# Nanobody mutations at a strand and helix of archaeal RNA polymerase subunit H

The site on archaeal DNA-directed RNA polymerase subunit H poses a mixed chemical problem. A strand offers backbone hydrogen bonds, a neighboring helix presents nonpolar side chains, and acidic residues lie around both. A binder has to cover the nonpolar surface while accommodating the polar groups beside it. All structures and binding outcomes described here are computed predictions, and none comes from an assay.

Target sequence: MADYNVLEHDHVPEHHLVEKKDEGRILKQYSVGKDQLPKIRKSDPCIKILEEILGADIEEGRLVRIVRTHSVSGVSVAYRVIVRG

Starting nanobody (VHH) sequence: QVQLVESGGGPVEAGGSLRLSCAASGRTSDTKAYAWFRQAPGKEREFLSVLYWRSGITSIADSVKGRFTMSRDPAKITVYLQMNGLKPEDTAVYYCAAGNELIIFGRTWEEYVDDWGQGTQVTVSS

A model of the two together, with the target as the first chain:
Amino acid sequence: MADYNVLEHDHVPEHHLVEKKDEGRILKQYSVGKDQLPKIRKSDPCIKILEEILGADIEEGRLVRIVRTHSVSGVSVAYRVIVRG
Amino acid sequence: QVQLVESGGGPVEAGGSLRLSCAASGRTSDTKAYAWFRQAPGKEREFLSVLYWRSGITSIADSVKGRFTMSRDPAKITVYLQMNGLKPEDTAVYYCAAGNELIIFGRTWEEYVDDWGQGTQVTVSS
């Protein structure tokens, strides 16, 4: 298969596929339901890459953790829910 | 948790080759990816490569691309690091690592390691 570089990209943040078993803890920690979180489409290039390296389709409703490192302000973490599209 | 045992290190002349092995055991069904790191004396641990277990897809750090390749034997749950064109600056302890989360475009891969091996020494003579 292609030697795809998933190690770094200057303008694309880290994307983590949150394990199903960890989703409840995260939602409880932030006192939110999935309906209150921003969305990311299954057609998003980052979701397609995650499916390729997983070797499987990723179901709607799964959480993705997006991590940005800022040179001055440190690290920010955001969560999105995968939706149809 | 996963136990990782590295082997295949040792002395080698510059320009030579080595193949490192890492055998995984324990609760390996939770592991999404395996990785190789190295640490030279007095330096920070350096990420070298990742292999995503289910797909077999690999990615190699730019510093060793073209010289190092990562592979697996799925029957044994073993990953390998093939190291060619070795240089004295490749002298380090090489570590196998396992991660339970699927991550792309990572910048601090060490932070996401769930299990580490004990390491194997590679010494490249000039």
């Amino acid at each position: 298969m292609a030697d795809y570089n998933v190690l770094e990209h200057d303008h694309v943040p880290e994307h983590h596929l949150v394990e199903k078993k960890d989703e409840g803890r995260i939602l409880k920690q932030y006192s939110v339901g999935k309906d209150q979180l921003p969305k990311i489409r299954k057609s998003d290039p980052c979701i397609k890459i995650l499916e390729e390296i997983l070797g499987a389709d990723i179901e709607e409703g799964r959480l993705v953790r997006i991590v940005r490192t800022h040179s001055v302000s440190g690290v920010s973490v955001a969560y999105r829910v995968i939706v149809r599209g | 948790q996963v136990q990782l045992v590295e082997s295949g290190g040792g002395p080698v002349e510059a320009g030579g080759s080595l193949r490192l092995s890492c055998a995984a055991s324990g609760r390996t069904s939770d592991t999404k990816a395996y990785a190789w790191f190295r640490q030279a004396p007095g330096k920070e641990r350096e990420f070298l490569s990742v292999l995503y277990w289910r797909s077999g897809i690999t990615s190699i750090a730019d510093s060793v691309k073209g010289r190092f390749t990562m592979s697996r034997d799925p029957a044994k749950i073993t990953v390998y690091l093939q190291m060619n064109g070795l240089k004295p600056e490749d002298t380090a302890v090489y570590y196998c690592a396992a991660g339970n989360e699927l991550i792309i475009f990572g910048r601090t891969w060490e932070e996401y390691v769930d299990d580490w091996g004990q390491g194997t020494q590679v010494t490249v003579s000039s």

Residues are numbered sequentially along each chain, not by an antibody scheme. In the starting model, the binder's CDR3 pairs with the target strand at H15 and L17 and reaches the helix carrying I49, L50, I53 and L54. CDR2 also meets that helix, and K32 in CDR1 pairs with target E19. Every mutation is in the binder, and each variant is built on the best design so far.

## CDR2 and CDR3 along the helix and strand

The variant carrying R54Y in CDR2 and F105S in CDR3 has much lower predicted affinity than the starting design. Originally, R54 lies against target L54, while F105 packs on target V6, H9, V12 and I49 and makes a backbone hydrogen bond with V6. The variant yields no reliable pose. Losing the phenyl ring could matter, but the two mutations cannot be separated.

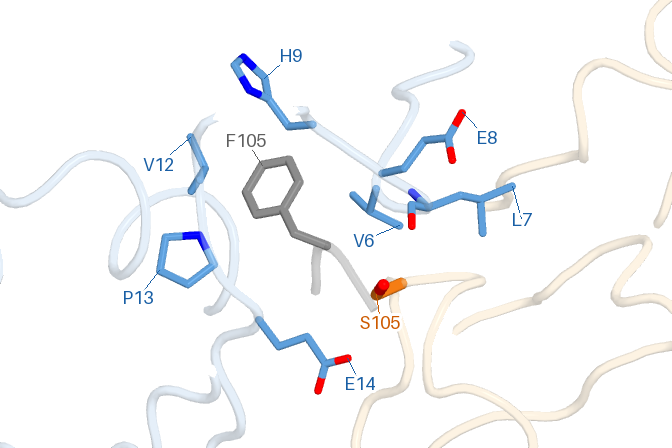
F105S, laid onto the earlier design's pose near target V6, H9 and V12, with the old side chain gray, the new one orange and target residues blue. The close-ups each come from a single predicted structure, whose polar contacts are dashed; a bond that most other predictions lack is treated as absent in the text.

R107Q with Y112H, both in CDR3, is predicted to give a poorer binder than the starting design. Both positions keep their hydrogen bonds to target E14, and binder T108 adds another. H112 still packs on target H16 but lacks the tyrosine's packing on E14. That loss, or the removal of a positive charge near a glutamate, may account for the decline.

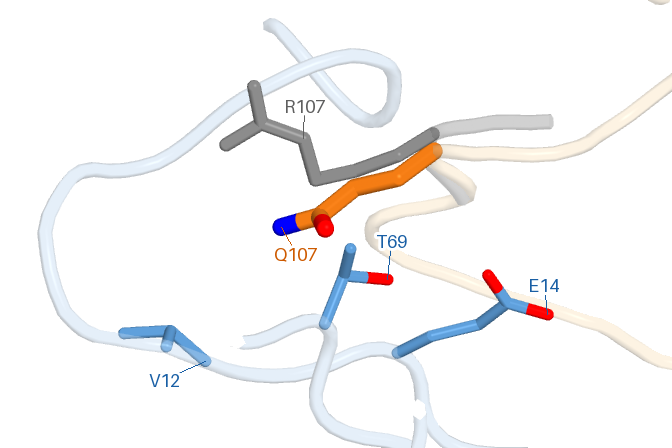
R107Q with target V12, E14 and T69.

In the predictions, I103P in CDR3 is strongly unfavorable to binding. I103 packs on target H16 and sits between the binder residues that pair with the target strand. With proline, the complex cannot be placed with confidence. Proline lacks an amide hydrogen and restricts the backbone, so it probably disrupts the extended shape that this pairing needs.

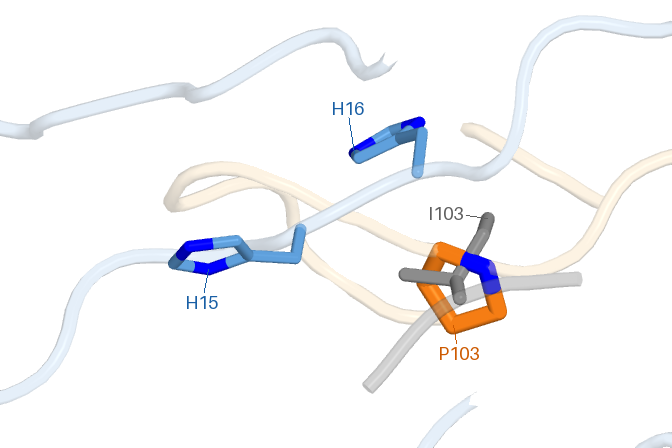
I103P, laid onto the earlier design's pose beside target H15 and H16.

With I57A in CDR2, predicted affinity falls far below that of the starting design. The isoleucine rests on target E52 and I53, and the alanine variant has no dependable pose. A methyl group is presumably too short to cover this part of the helix.

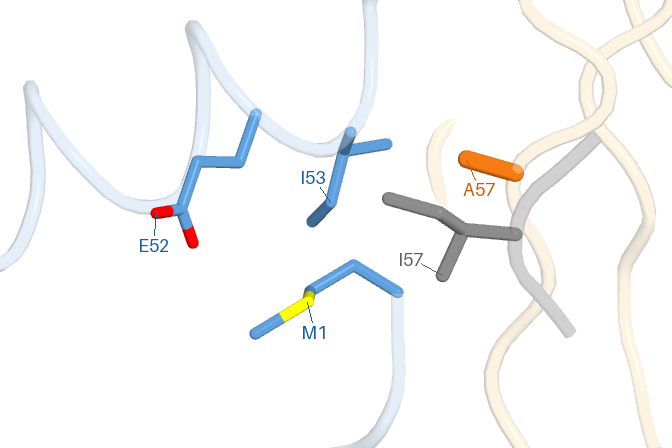
I57A with target M1, E52 and I53.

R54N in CDR2 is expected to bind better than the starting design. The arginine packs on target L54, whereas the asparagine only grazes it, so the contacts do not explain the gain. One possibility is that a short, neutral side chain costs less to hold at the helix end than a long, flexible, charged one. R54N is carried forward.

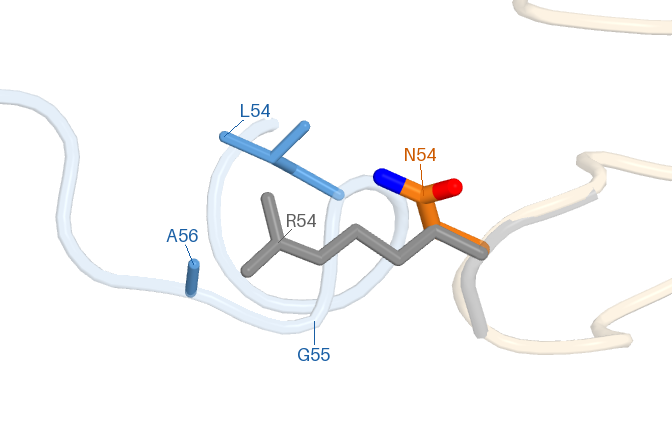
R54N with target L54, G55 and A56.

## The nonpolar face and the adjoining CDR3 segment

Modelling indicates that I104F in CDR3, placed in the best design so far, is highly unfavorable to binding. I104 fits among target H15, C46, I49 and L50. Phenylalanine keeps the backbone hydrogen bond with H15 but packs only on I49 and I53. Binder F105 also loses target I49, and binder R107 loses hydrogen bonds to the target backbone at H9 and V12. The ring appears too bulky for the recess and seems to displace the neighboring loop.

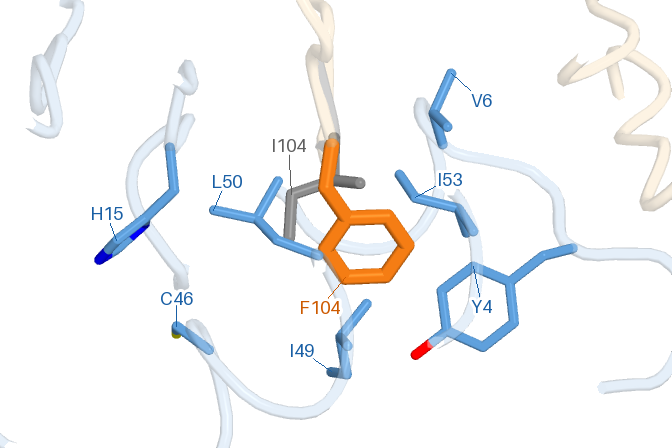
I104F with target H15, C46, I49, L50 and I53.

The CDR3 variant F105G shows reduced predicted affinity relative to the best design so far. Packing on target V6, E8, H9, V12 and I49 and the backbone bond with V6 give way to glancing contacts. Binder R107 again loses its bonds to target H9 and V12, and binder I57 leaves target I53. Removing the ring alone seems to give up packing without compensation.

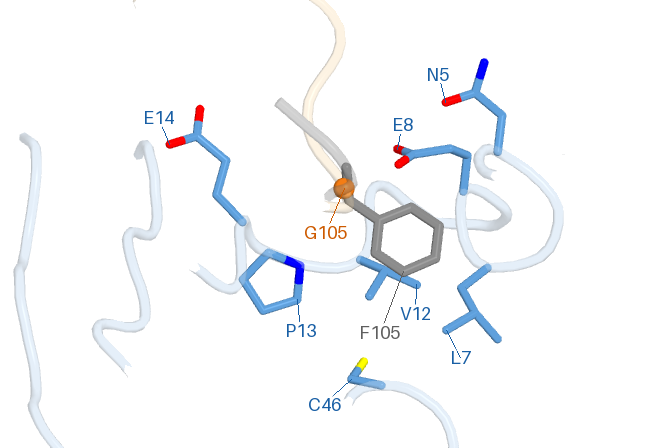
F105G with target L7, E8, V12, P13 and E14.

S59I in CDR2 with T108I in CDR3 is computed to bind far more poorly than the best design so far. Beforehand, S59 packs on target L7 and T108 only brushes target E14. No trustworthy pose emerges for the variant, leaving it unclear whether either isoleucine crowds the interface or removes a useful hydroxyl.

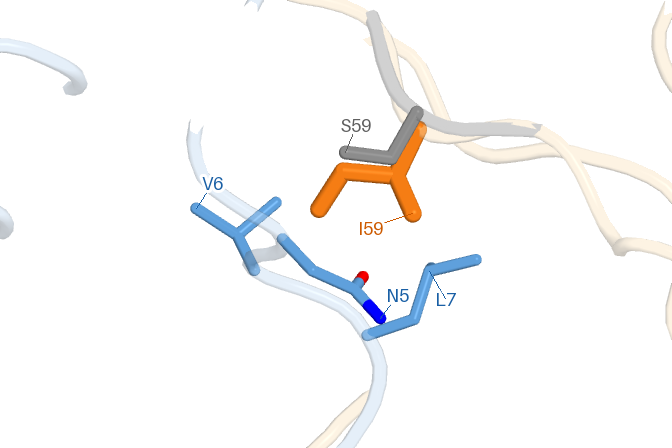
S59I, laid onto the earlier design's pose near target N5, V6 and L7.

F105G together with G106A in CDR3 is predicted to favor binding. G105 again makes only light contacts, but A106 packs on target E14, which the glycine before it scarcely reached. The gain comes even though binder R107 loses hydrogen bonds to target V12 and E14, and binder E111 approaches the like charge of E14. Since F105G alone is predicted to be detrimental, the alanine makes the difference in this background, perhaps by adding packing and stiffening an otherwise glycine-rich segment. Both mutations join R54N in the best design so far.

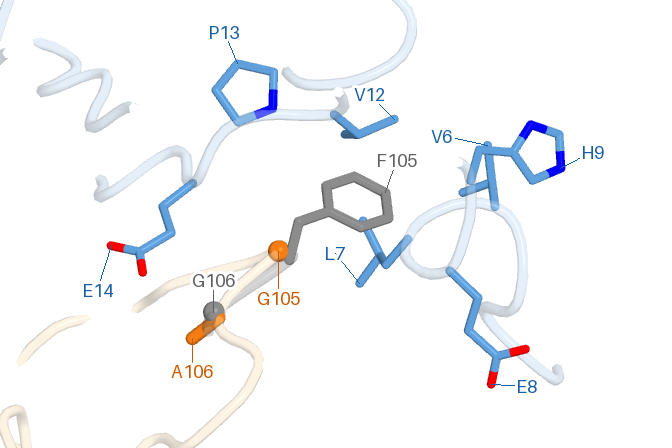
F105G and G106A with target L7, V12, P13 and E14.

Combining I57F in CDR2 with A106K in CDR3 lowers predicted affinity sharply. Position 57 keeps target I53 but trades M1 and E52 for Y4 and L7. K106 loses the alanine's packing on target E14 and forms no salt bridge with it, despite the opposite charge. Either larger side chain could be responsible.

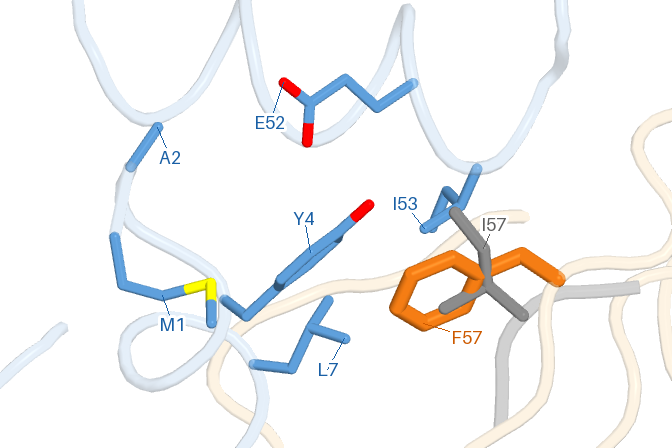
I57F with target M1, Y4, L7, E52 and I53.

## The polar rim of the interface

N100G in CDR3 is expected to be a much poorer binder than the best design so far. The asparagine has only a marginal contact with target E19, and glycine has no persistent one. Binder A106 loses its packing on target E14, and a new salt bridge between binder D30 and target K21 does not compensate. The size of the effect suggests that N100 helps to hold CDR3 in shape.

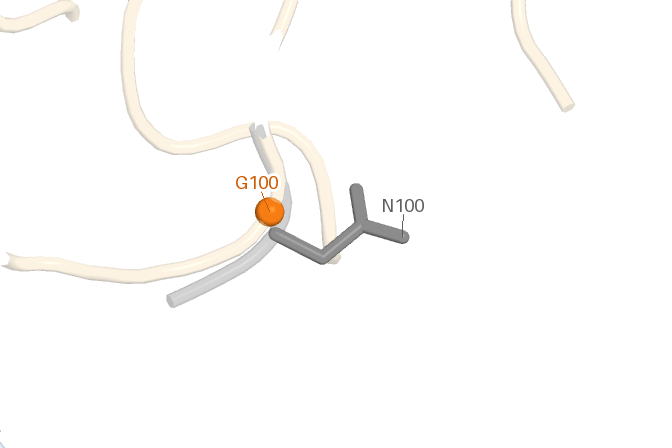
N100G, with no target residue close enough to be drawn.

The calculations suggest that S55T in CDR2 is favorable to binding. Threonine keeps both the serine's hydrogen bond to the backbone of target I53 and its packing on that residue. Binder N54 now packs on target L54, and binder S59 gains a hydrogen bond to target N5. The added methyl group may steady CDR2 while leaving the hydroxyl available. S55T is carried forward.

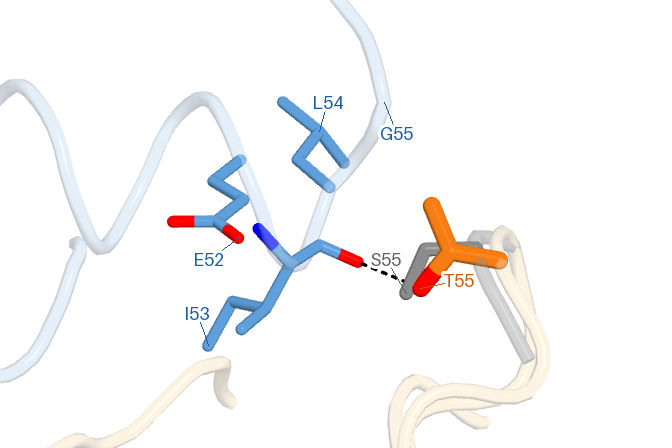
S55T with target E52, I53, L54 and G55.

The CDR3 variant R107Y has far lower predicted affinity than the best design so far. In this background R107 lies against target D10, whereas tyrosine makes no lasting target contact. A flexible, positive side chain probably suits this acidic stretch better than a neutral ring does.

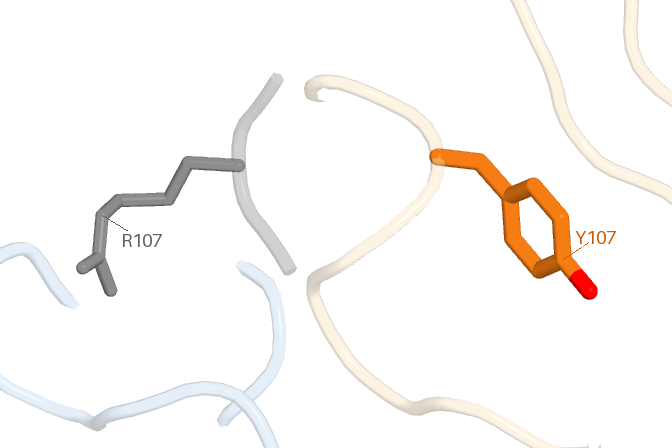
R107Y, with the old binder laid onto the new pose and no target residue close enough to be drawn.

K32L in CDR1 is predicted to bind less well than the best design so far. The salt bridge to target E19 disappears, and leucine finds no steady contact to replace it. Binder D30 also ends up near E19, so an attractive charge pair appears to be exchanged for a repulsive one.

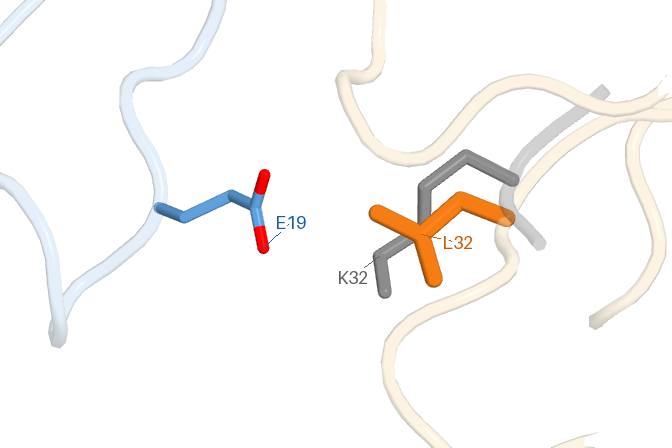
K32L with target E19.

On its own, Y112H in CDR3 is computed to be unfavorable to binding. Histidine retains the hydrogen bond to target E14 and the packing on E14 and H16, although binder S59 loses its bond to target N5. The local contacts offer little explanation, but the smaller ring may cover the strand less well. This mutation could also account for the earlier decline seen with R107Q.

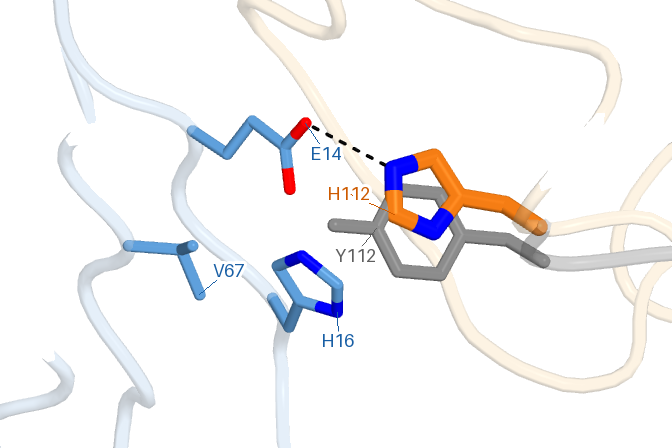
Y112H with target E14, H16 and V67.

With I57V in CDR2 and Y112E in CDR3, predicted affinity drops steeply. Valine loses the packing on target E52 and I53. Glutamate gives up the tyrosine's hydrogen bond and packing and places a negative charge beside target E14. The pose shifts, and binder S59 loses its bond to target N5. Both mutations are plausible causes, and their shares are unknown.

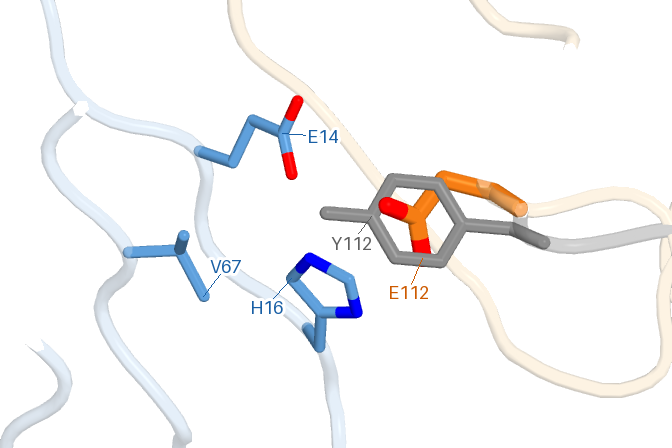
Y112E with target E14, H16 and V67.

## The helix end and the target's N-terminal segment

T55N in CDR2 is expected to bind much more weakly than the best design so far. The hydrogen bond moves from the backbone of target I53 to that of E52, and the asparagine packs on target I53 and G55. The bond from binder S59 to target N5 is lost. The longer amide seems unable to reproduce the geometry that the hydroxyl of serine or threonine provides.

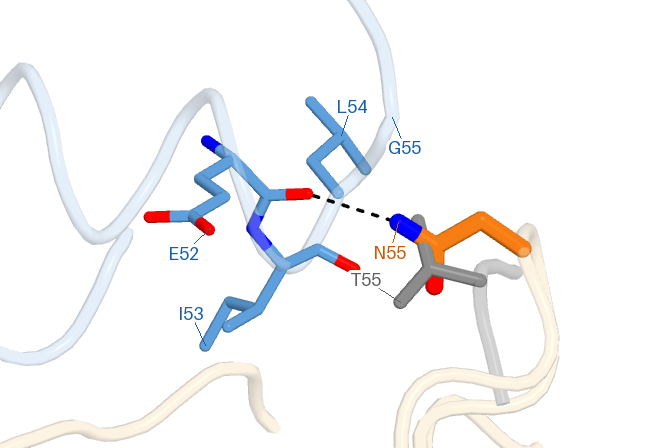
T55N with target E52, I53, L54 and G55.

L102F in CDR3 emerges from the modelling as strongly unfavorable to binding. Leucine spans the target's strand and helix, touching L17, L50, I53 and L54. Phenylalanine keeps the backbone bond with L17 but packs only on I53 and L54, while binder N54 and I57 lose packing on those same two residues. As at position 104, the ring probably cannot settle as deeply as the aliphatic side chain.

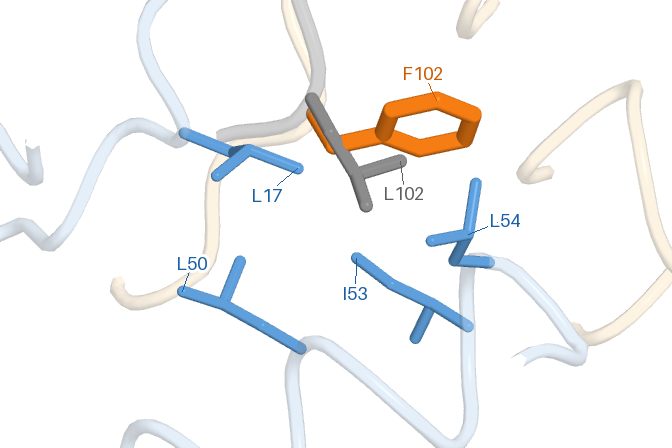
L102F with target L17, L50, I53 and L54.

The CDR2 variant S59Y roughly matches the best design so far in predicted affinity. Tyrosine replaces the hydrogen bond to target N5 with packing on N5 and L7, which appears to be an even trade. The mutation is not retained.

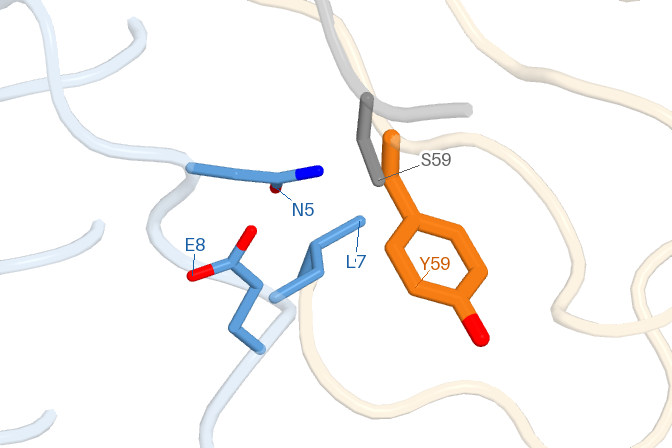
S59Y with target N5, L7 and E8.

## The assembled interface

The best design overall carries R54N, S55T, F105G and G106A. It is predicted to bind far better than the starting design, and its interface is modelled with confidence. In this model, binder N54 both packs on target L54 and hydrogen-bonds to its backbone.

Final sequence: QVQLVESGGGPVEAGGSLRLSCAASGRTSDTKAYAWFRQAPGKEREFLSVLYWNTGITSIADSVKGRFTMSRDPAKITVYLQMNGLKPEDTAVYYCAAGNELIIGARTWEEYVDDWGQGTQVTVSS

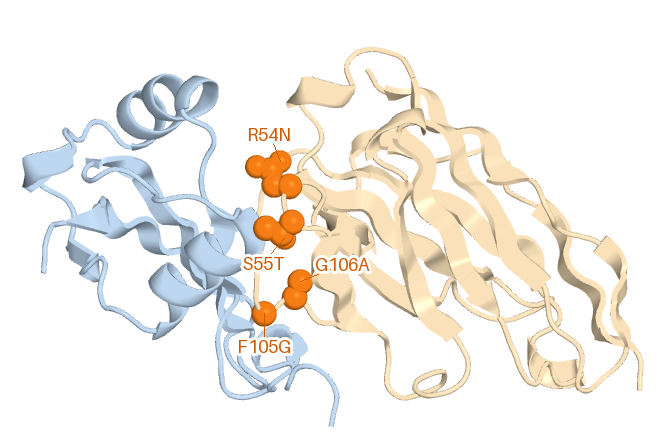
The whole final complex, with the target pale blue, the binder pale orange and side chains that differ from the start shown as orange spheres.

## What the target wants from a binder

The predictions favor an extended CDR3 in which L102 and I104 pair with the target backbone at L17 and H15 and place branched aliphatic side chains against the helix. Phenylalanine at either position, or proline at 103 between them, is strongly disfavored. The loop also does better with N100 than with glycine. Glycine at 105 is favored when alanine at 106 accompanies it and packs on target E14, but not alone.

At the helix end, the predictions favor asparagine over arginine at binder position 54, and a small hydroxyl side chain at 55, preferably threonine, bonded to the backbone of target I53. Isoleucine at 57 covers target E52 and I53. Alanine there fares badly, while valine and phenylalanine are tested only alongside other mutations. Position 59 accepts either serine or tyrosine.

Around the acidic rim, the models favor binder K32 opposite target E19, R107 beside target D10, and Y112 over target E14 and H16. Binder E101 bonds to target H16 and R65, although its contribution is untested. Overall, the predictions favor small adjustments beside an intact aliphatic core, and they argue against enlarging that core or removing the positive charges that face the target's acidic residues.